# Editing a minibinder against a DUF7674 protein

The target was a DUF7674 domain-containing protein from Bacillota.

Target sequence: MTSKELNKQLIYEFPKLKDAYTDEVSWQEGDDTGSHTVYGDVFTPHIRKTIENKDDEEIAKIFSYIENTLNMEDEYADEVISFSVLESIAELLKGEQWTDKFIKDRTKKILIEIG

Starting binder, 89 residues: SALDEVLARFSEEERAFLMDRYGGIYGQMRRGTISDKEDLERRFGYDFPDDFDFPVDPDDEEEVEEARALVLEYLAENDPVFQRYAARR

Co-folded model of the target and the binder:
């Protein structure tokens, strides 16, 4: 996948992020902005806020999206999810055990590898 | 450029990762979202050294480019995410 495709996939599934996304990419390469940046600076902060707010419904959607993206078995998407999302939240998730029931198999495997 | 000098010691794959993950810091500096050491610490989740010379005029593109190169150099040497990426390659 290209970064453009992966970025558009995110905004399609999370339309509420469109304003933050547009603001972020307007100072860069627009839709062609690297997905490590978009996921790290737009998606990951949304995940942190969702966990902080204890929003069960949104966190379930977030982890479903993450697992579905990993199920595509795309090398670039896997690297973006692993390094720009899961690496960033792994320590937070250890302190938030209520989220464990939403974490799916592929995501869990990566989180274990992170340690 | 300062950026080219920092990137010269990395493989093509490492340079692509660095620019994809950290290159966007340029835009964040230009709009003021990252304006000091504390902003970097919030973004990356760890402490930066106290003598890290960071504040930059966001309207000075050359100064912002040099600041990005400085940050990228530090991240390439110290960021656990890049270190894990580089070790797996």
């Amino acid at each position: 996948m290209t970064s453009k495709e992966l970025n558009k996939q995110l905004i399609y599934e999370f339309p509420k992020l469109k304003d933050a996304y547009t603001d972020e990419v307007s100072w860069q390469e627009g839709d062609d902005t690297g997905s490590h940046t978009v996921y790290g600076d737009v998606f990951t902060p949304h995940i942190r806020k969702t966990i902080e707010n204890k929003d069960d419904e949104e966190i379930a959607k977030i982890f479903s999206y993450i697992e579905n993206t990993l199920n595509m078995e795309d090398e670039y998407a896997d690297e973006v999810i692993s390094f720009s999302v899961l690496e960033s939240i792994a320590e937070l998730l250890k302190g938030e055990q209520w989220t464990d029931k939403f974490i799916k198999d592929r995501t869990k495997k990566i989180l274990i590898e992170i340690g | 450029s300062a950026l080219d000098e920092v990137l010269a010691r990395f493989s093509e794959e490492e340079r692509a990762f660095l620019m994809d993950r950290y290159g966007g810091i340029y835009g964040q500096m230009r709009r003021g979202t990252i304006s000091d050491k504390e902003d970097l610490e919030r973004r990356f989740g760890y402490d930066f050294p106290d003598d890290f010379d960071f504040p930059v005029d966001p309207d000075d593109e050359e100064e912002v480019e040099e600041a990005r190169a400085l940050v990228l150099e530090y991240l390439a040497e110290n960021d656990p995410v890049f270190q894990r990426y580089a070790a797996r390659r």

Every structure and binding outcome here came from computer prediction, not from measurement.

## Helix 2 and its neighbors

The first mutant was D20S/R30W/Y85L. Binder D20 lay against target G34, H36 and Y76, with hydrogen bonds to Y76 and to the backbone of S35 and H36, and bonds from its own backbone to T37. R30 rested on target W27, and Y85 on target F83. The predicted call was far worse, with no reliable placement on the target. Serine is probably too short to maintain the aspartate's network, though the other edits may share the blame.

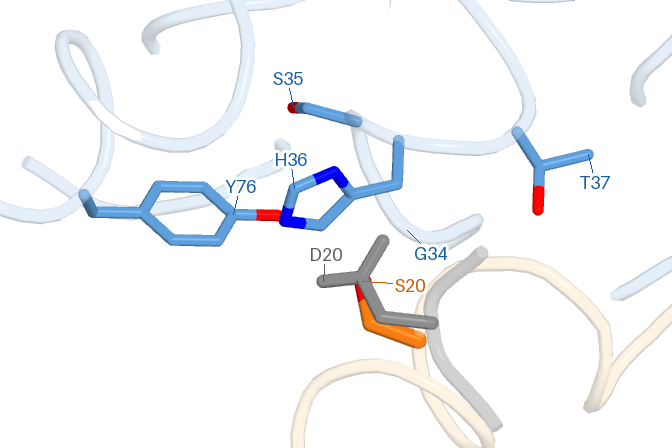
D20S near target G34, S35, H36, T37 and Y76, with the old side chain gray, the new one orange and the target's residues blue. Only one of the repeated predictions is pictured each time, with dashes for its possible hydrogen bonds; the text follows the consensus of the predictions, so the two can differ.

R43A removed a helix 3 arginine that formed a salt bridge with target D41. Under this edit, the modelled interface became weaker and its geometry uncertain. Alanine left nothing to pair with D41, which suggested that a positive charge near this acid mattered.

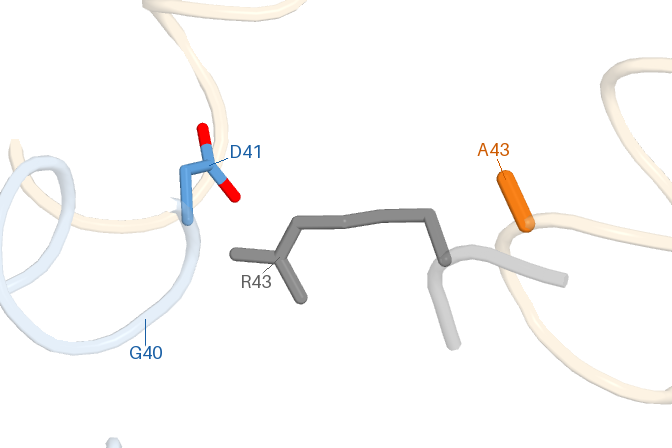
R43A beside target G40 and D41.

D36N/D47V/Y85F changed two loop aspartates that had no lasting contact with the target, plus the tyrosine on target F83. Predicted binding resembled that of the starting design, which was kept. N36 and V47 stayed out of the interface, while F85 still lay against F83. The ring apparently did the work there, with little need for the hydroxyl.

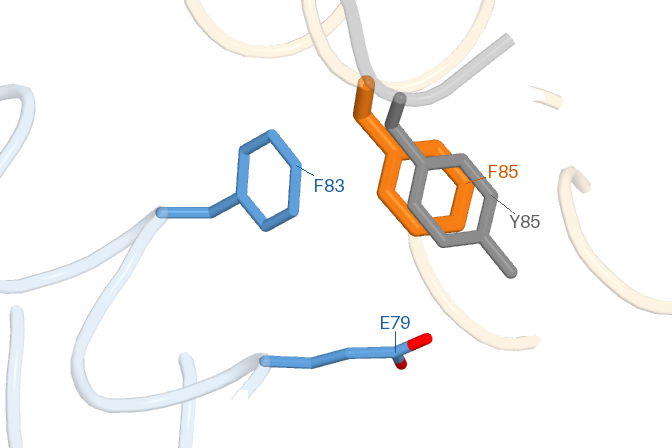
Y85F with target E79 and F83.

Q28I replaced the binder glutamine that hydrogen-bonded to target E24 and D41. Grafting it onto the starting design loosened the predicted grip and left no dependable pose. A branched hydrocarbon cannot donate hydrogen bonds, so it probably left those acids without a partner.

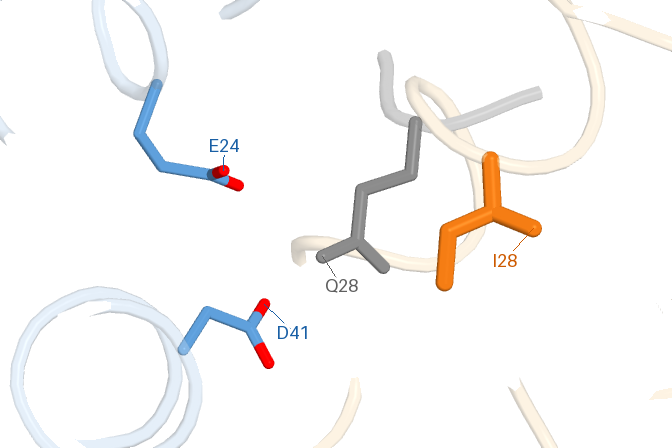
Q28I laid onto the earlier design's pose, near target E24 and D41.

G27R/Q28A/Y85F changed that glutamine again, along with binder G27, which only grazed target W27, and the tyrosine on target F83. Once these edits were in the sequence, expected affinity was lower, and the binder could not be placed with confidence. Y85F had been tolerated earlier, so suspicion fell on the added bulk at 27, the lost polar group at 28, or both.

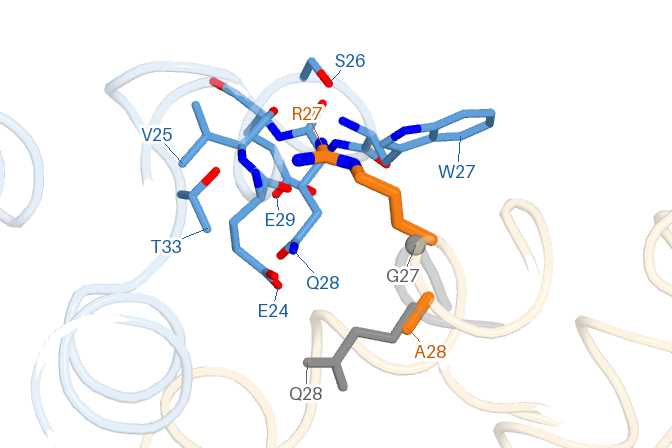
G27R/Q28A laid onto the earlier design's pose, by target E24 through E29 and T33.

D20I/R31T/V81G reached across the interface. Besides the D20 network around target H36, it altered R31, which formed salt bridges with target D23 and E24, bonded to the D23 backbone and leaned on W27. V81 sat against target F83 and E87. The mutant was worth a look because it severely impaired predicted binding. No trustworthy pose emerged. Losing the carboxylate at 20 or the charge at 31 could explain that, and glycine can also destabilize a helix.

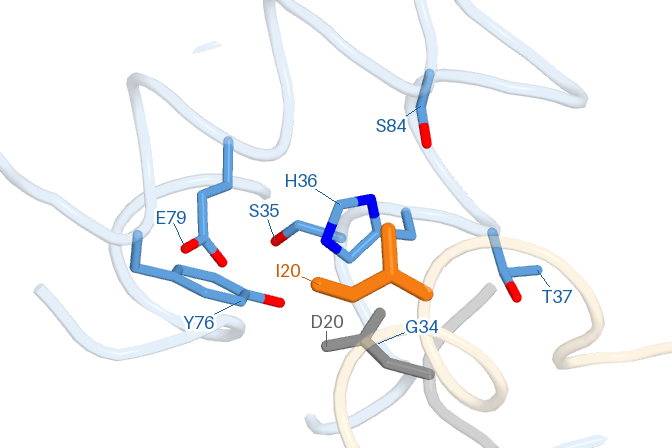
D20I laid onto the earlier design's pose, near target G34 through T37, Y76, E79 and S84.

D20E/G24F/Q28A lengthened the aspartate beside target H36, put a ring on a glycine that brushed target Q28 and T37, and trimmed the glutamine bonded to target E24 and D41. The computed call was worse, without a settled binding position. Glutamate keeps the charge but may overshoot the aspartate's partners, and phenylalanine may not fit at 24. Neither effect was isolated.

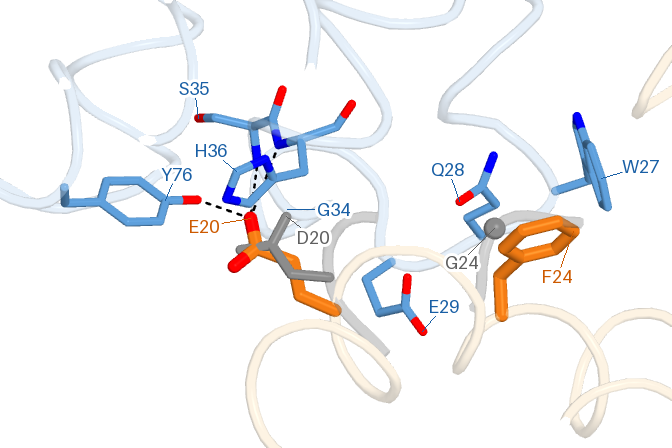
D20E/G24F near target W27, Q28, E29, G34, S35, H36 and Y76.

In R21H/R30W/V81L, the most connected residue was binder R21. It lay on target H36 and hydrogen-bonded to S84 and the F83 backbone, while its own backbone bonded to T37. R30 touched target W27, and V81 touched F83 and E87. Under these edits, the predicted interface became much weaker and could not be modelled reliably. Histidine lacks arginine's reach and is mostly uncharged, a plausible cause, although R30W had now appeared in two large losses.

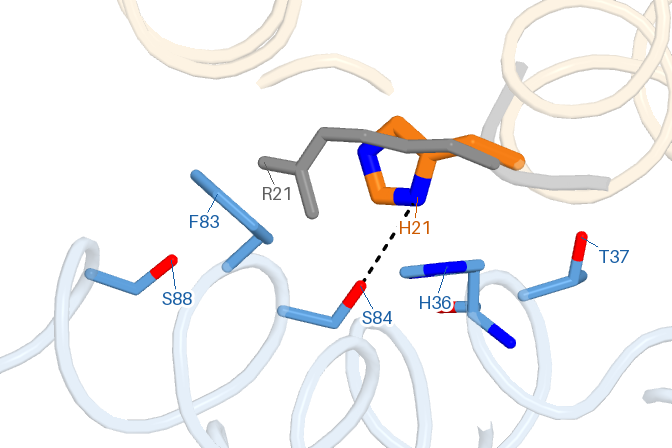
R21H with target H36, T37, F83, S84 and S88.

G27R was then tested alone, at the glycine that skimmed target W27. Its predicted binding trailed that of the starting design, and its placement was uncertain. This edit was therefore unfavorable even with binder Q28 intact, perhaps because a long side chain crowded the spot where the helix passed the tryptophan.

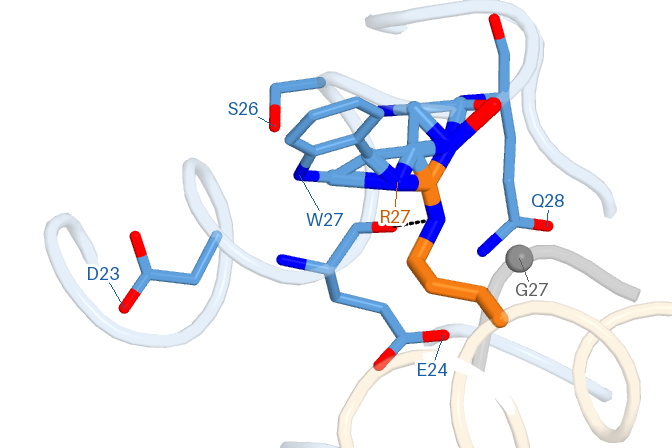
G27R near target D23, E24, S26, W27 and Q28.

## Helix 5 and target F83

G24Y/R84M/Y85F changed the glycine near target Q28 and T37, the arginine that lay against target E87 in a salt bridge, and the tyrosine on target F83. Grafting these onto the starting design loosened its modelled grip, leaving no credible pose. Methionine cannot replace the charge pairing, and a ring at 24 may again have been too large. Either seemed a likelier cause than Y85F.

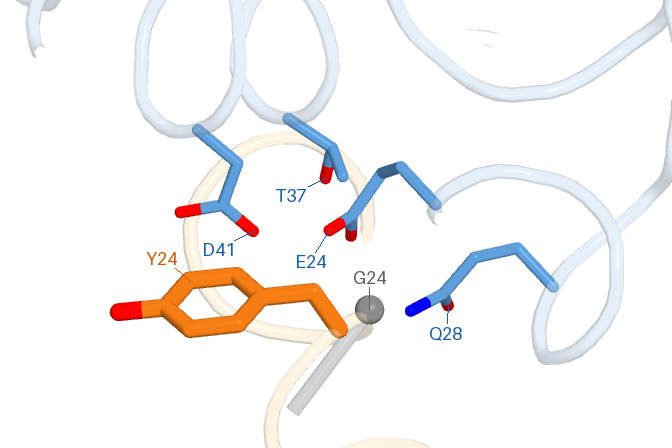
G24Y with target E24, Q28, T37 and D41.

Y85Q swapped the ring resting on target F83 for a polar amide. Once it was in the sequence, predicted affinity was lower and the pose unresolved. Together with the tolerated phenylalanine, this suggested that F83 preferred an aromatic partner.

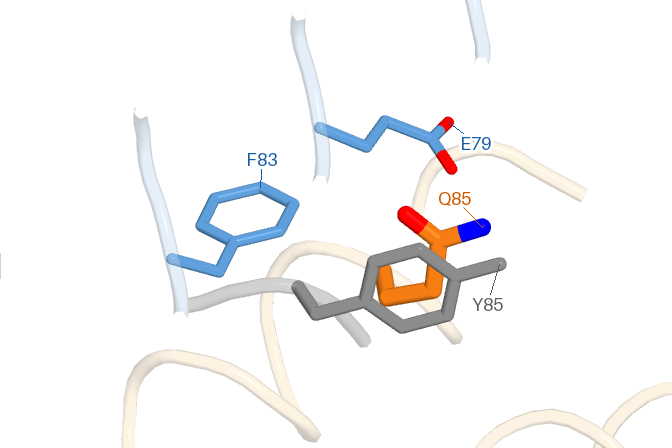
Y85Q beside target E79 and F83.

## Around target D23 and W27

R31K changed the arginine that paired with target D23 and E24, bonded to the D23 backbone and leaned on W27. It was worth a look because it improved predicted binding, and it became the best design so far. Lysine kept the interactions with D23 and W27 but lost the salt bridge to E24. A positive charge on a long stem seemed to suit the site, though the contacts did not explain the gain.

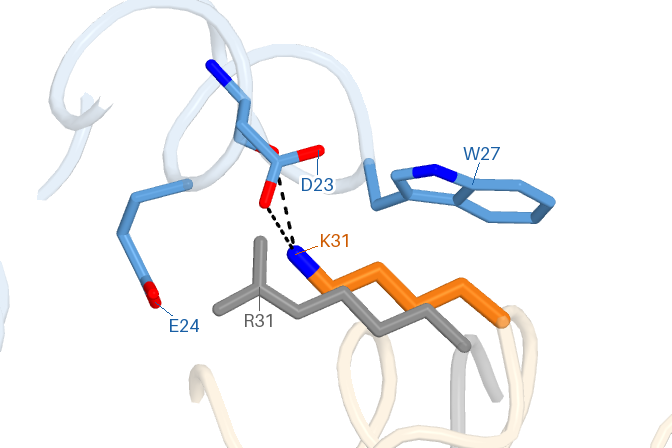
R31K with target D23, E24 and W27.

## Helix 4

E61P, made on the R31K design, replaced a glutamate with no persistent target contact. The predicted call was worse, with no clear docking position. Contacts offered no explanation, but proline restricts the backbone and may have disturbed helix 4 and the fold around it.

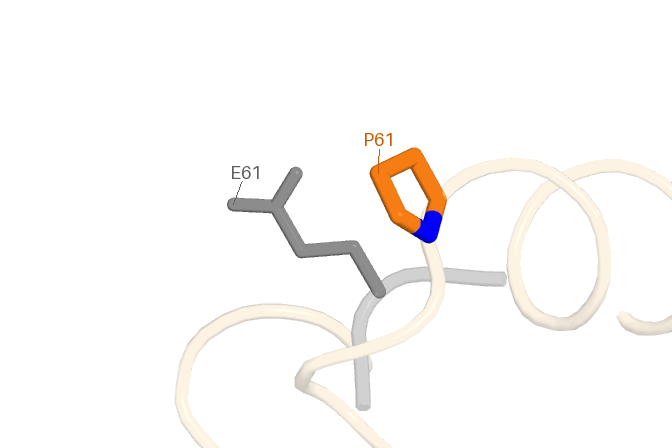
E61P, with no target residue close enough to be drawn.

## Helices 2 and 3, from target E24 to D41

G27R was tried again, now alongside K31, at the glycine lightly touching target W27. Under this edit, the modelled interface became much weaker than in the best design so far, and no convincing pose was found. Arginine had now fared poorly here in both backgrounds, consistent with a shortage of room.

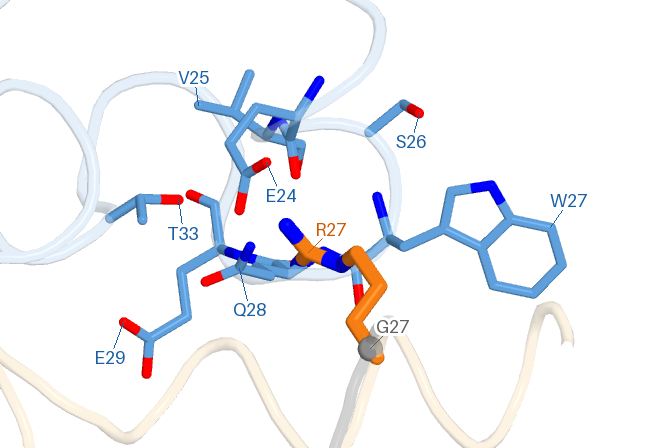
G27R laid onto the earlier design's pose, by target E24 through E29 and T33.

R21D/Y22R/R84I altered R21, which contacted target H36, T37 and S84, and Y22, which just reached target T37. It also removed the R84 salt bridge to target E87. Predicted binding fell far behind that of the best design so far, and the placement was unreliable. Reversing one positive charge and deleting another probably suited this acidic surface badly, though no edit could be singled out.

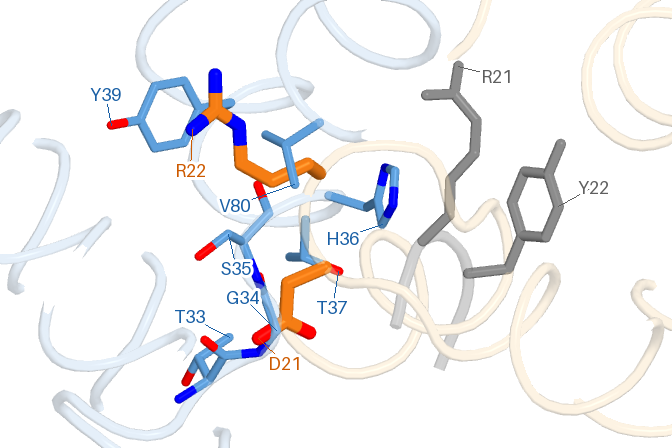
R21D/Y22R laid onto the earlier design's pose, near target T33 through T37, Y39 and V80.

Q28A/F44K/V81A was also built on the R31K design. There, binder Q28 made only glancing contact with target E24 and D41, F44 on helix 3 had no stable target contact, and V81 rested on target F83. Grafting these edits on greatly improved the predicted grip, and all were kept.

The binder shifted on the target. K44 formed salt bridges with target E24 and D41 and lay against W27, which A28 also touched, while A81 no longer held a contact. Binder R21 gained a salt bridge to target D41 and packed against T37. K31 traded its salt bridge with target D23 for a hydrogen bond to the backbone of target Q28. Binder F17 left target F83, and D20 lost its backbone-to-backbone bond with target T37.

Lysine plausibly took over the acids that binder Q28 once served, with alanine making room. That would explain why earlier edits at 28, which lacked K44, fared worse, but no mutant separated these three edits.

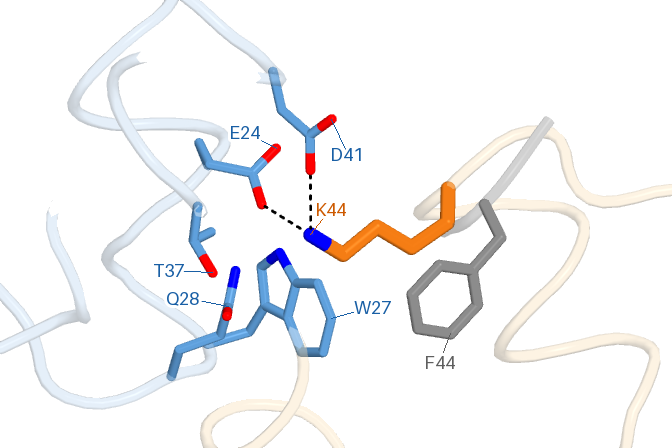
F44K, with the old binder laid onto the new pose, near target E24, W27, Q28, T37 and D41.

## What this target wants

The best design overall was Q28A/R31K/F44K/V81A, with a confidently modelled interface and predicted binding far better than at the start.

Its sequence: SALDEVLARFSEEERAFLMDRYGGIYGAMRKGTISDKEDLERRKGYDFPDDFDFPVDPDDEEEVEEARALVLEYLAENDPAFQRYAARR

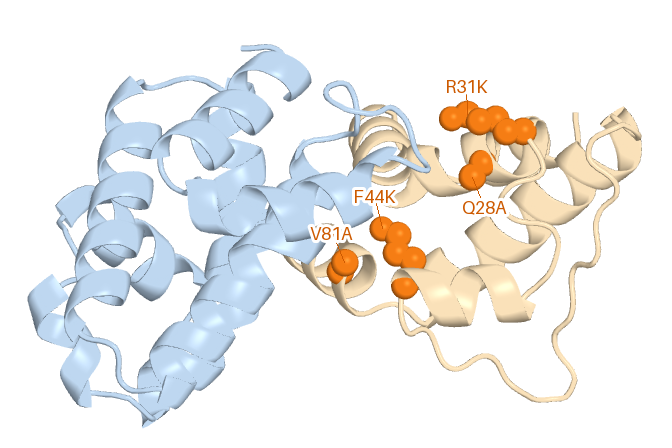
The whole final complex, with the target pale blue, the binder pale orange and side chains that differ from the start as orange spheres.

The predictions favored long, positive side chains facing the target's acids: K44 at target E24 and D41, R21 at D41, R88 at E87 and R89 at E79. They also favored lysine over arginine at binder position 31. Binder D20 kept most of its hydrogen bonds around target S35, H36, T37 and Y76, and every mutant replacing it fared worse, though always with other edits present.

The target's exposed rings were best served by nonpolar surface. Target W27 ended up against binder I25, A28, I34 and the long side chains of R43 and K44. Target F83 met Y85, R88 and R89, and the predictions favored tyrosine or phenylalanine at 85.

Single edits argued against arginine at binder position 27, isoleucine at 28, alanine at 43, proline at 61 and glutamine at 85. Combined edits cast less certain doubt on rings at 24, tryptophan at 30 and removing the positive charge at 21 or 84. Alanine at 28 was favored only in the company of K44 and A81.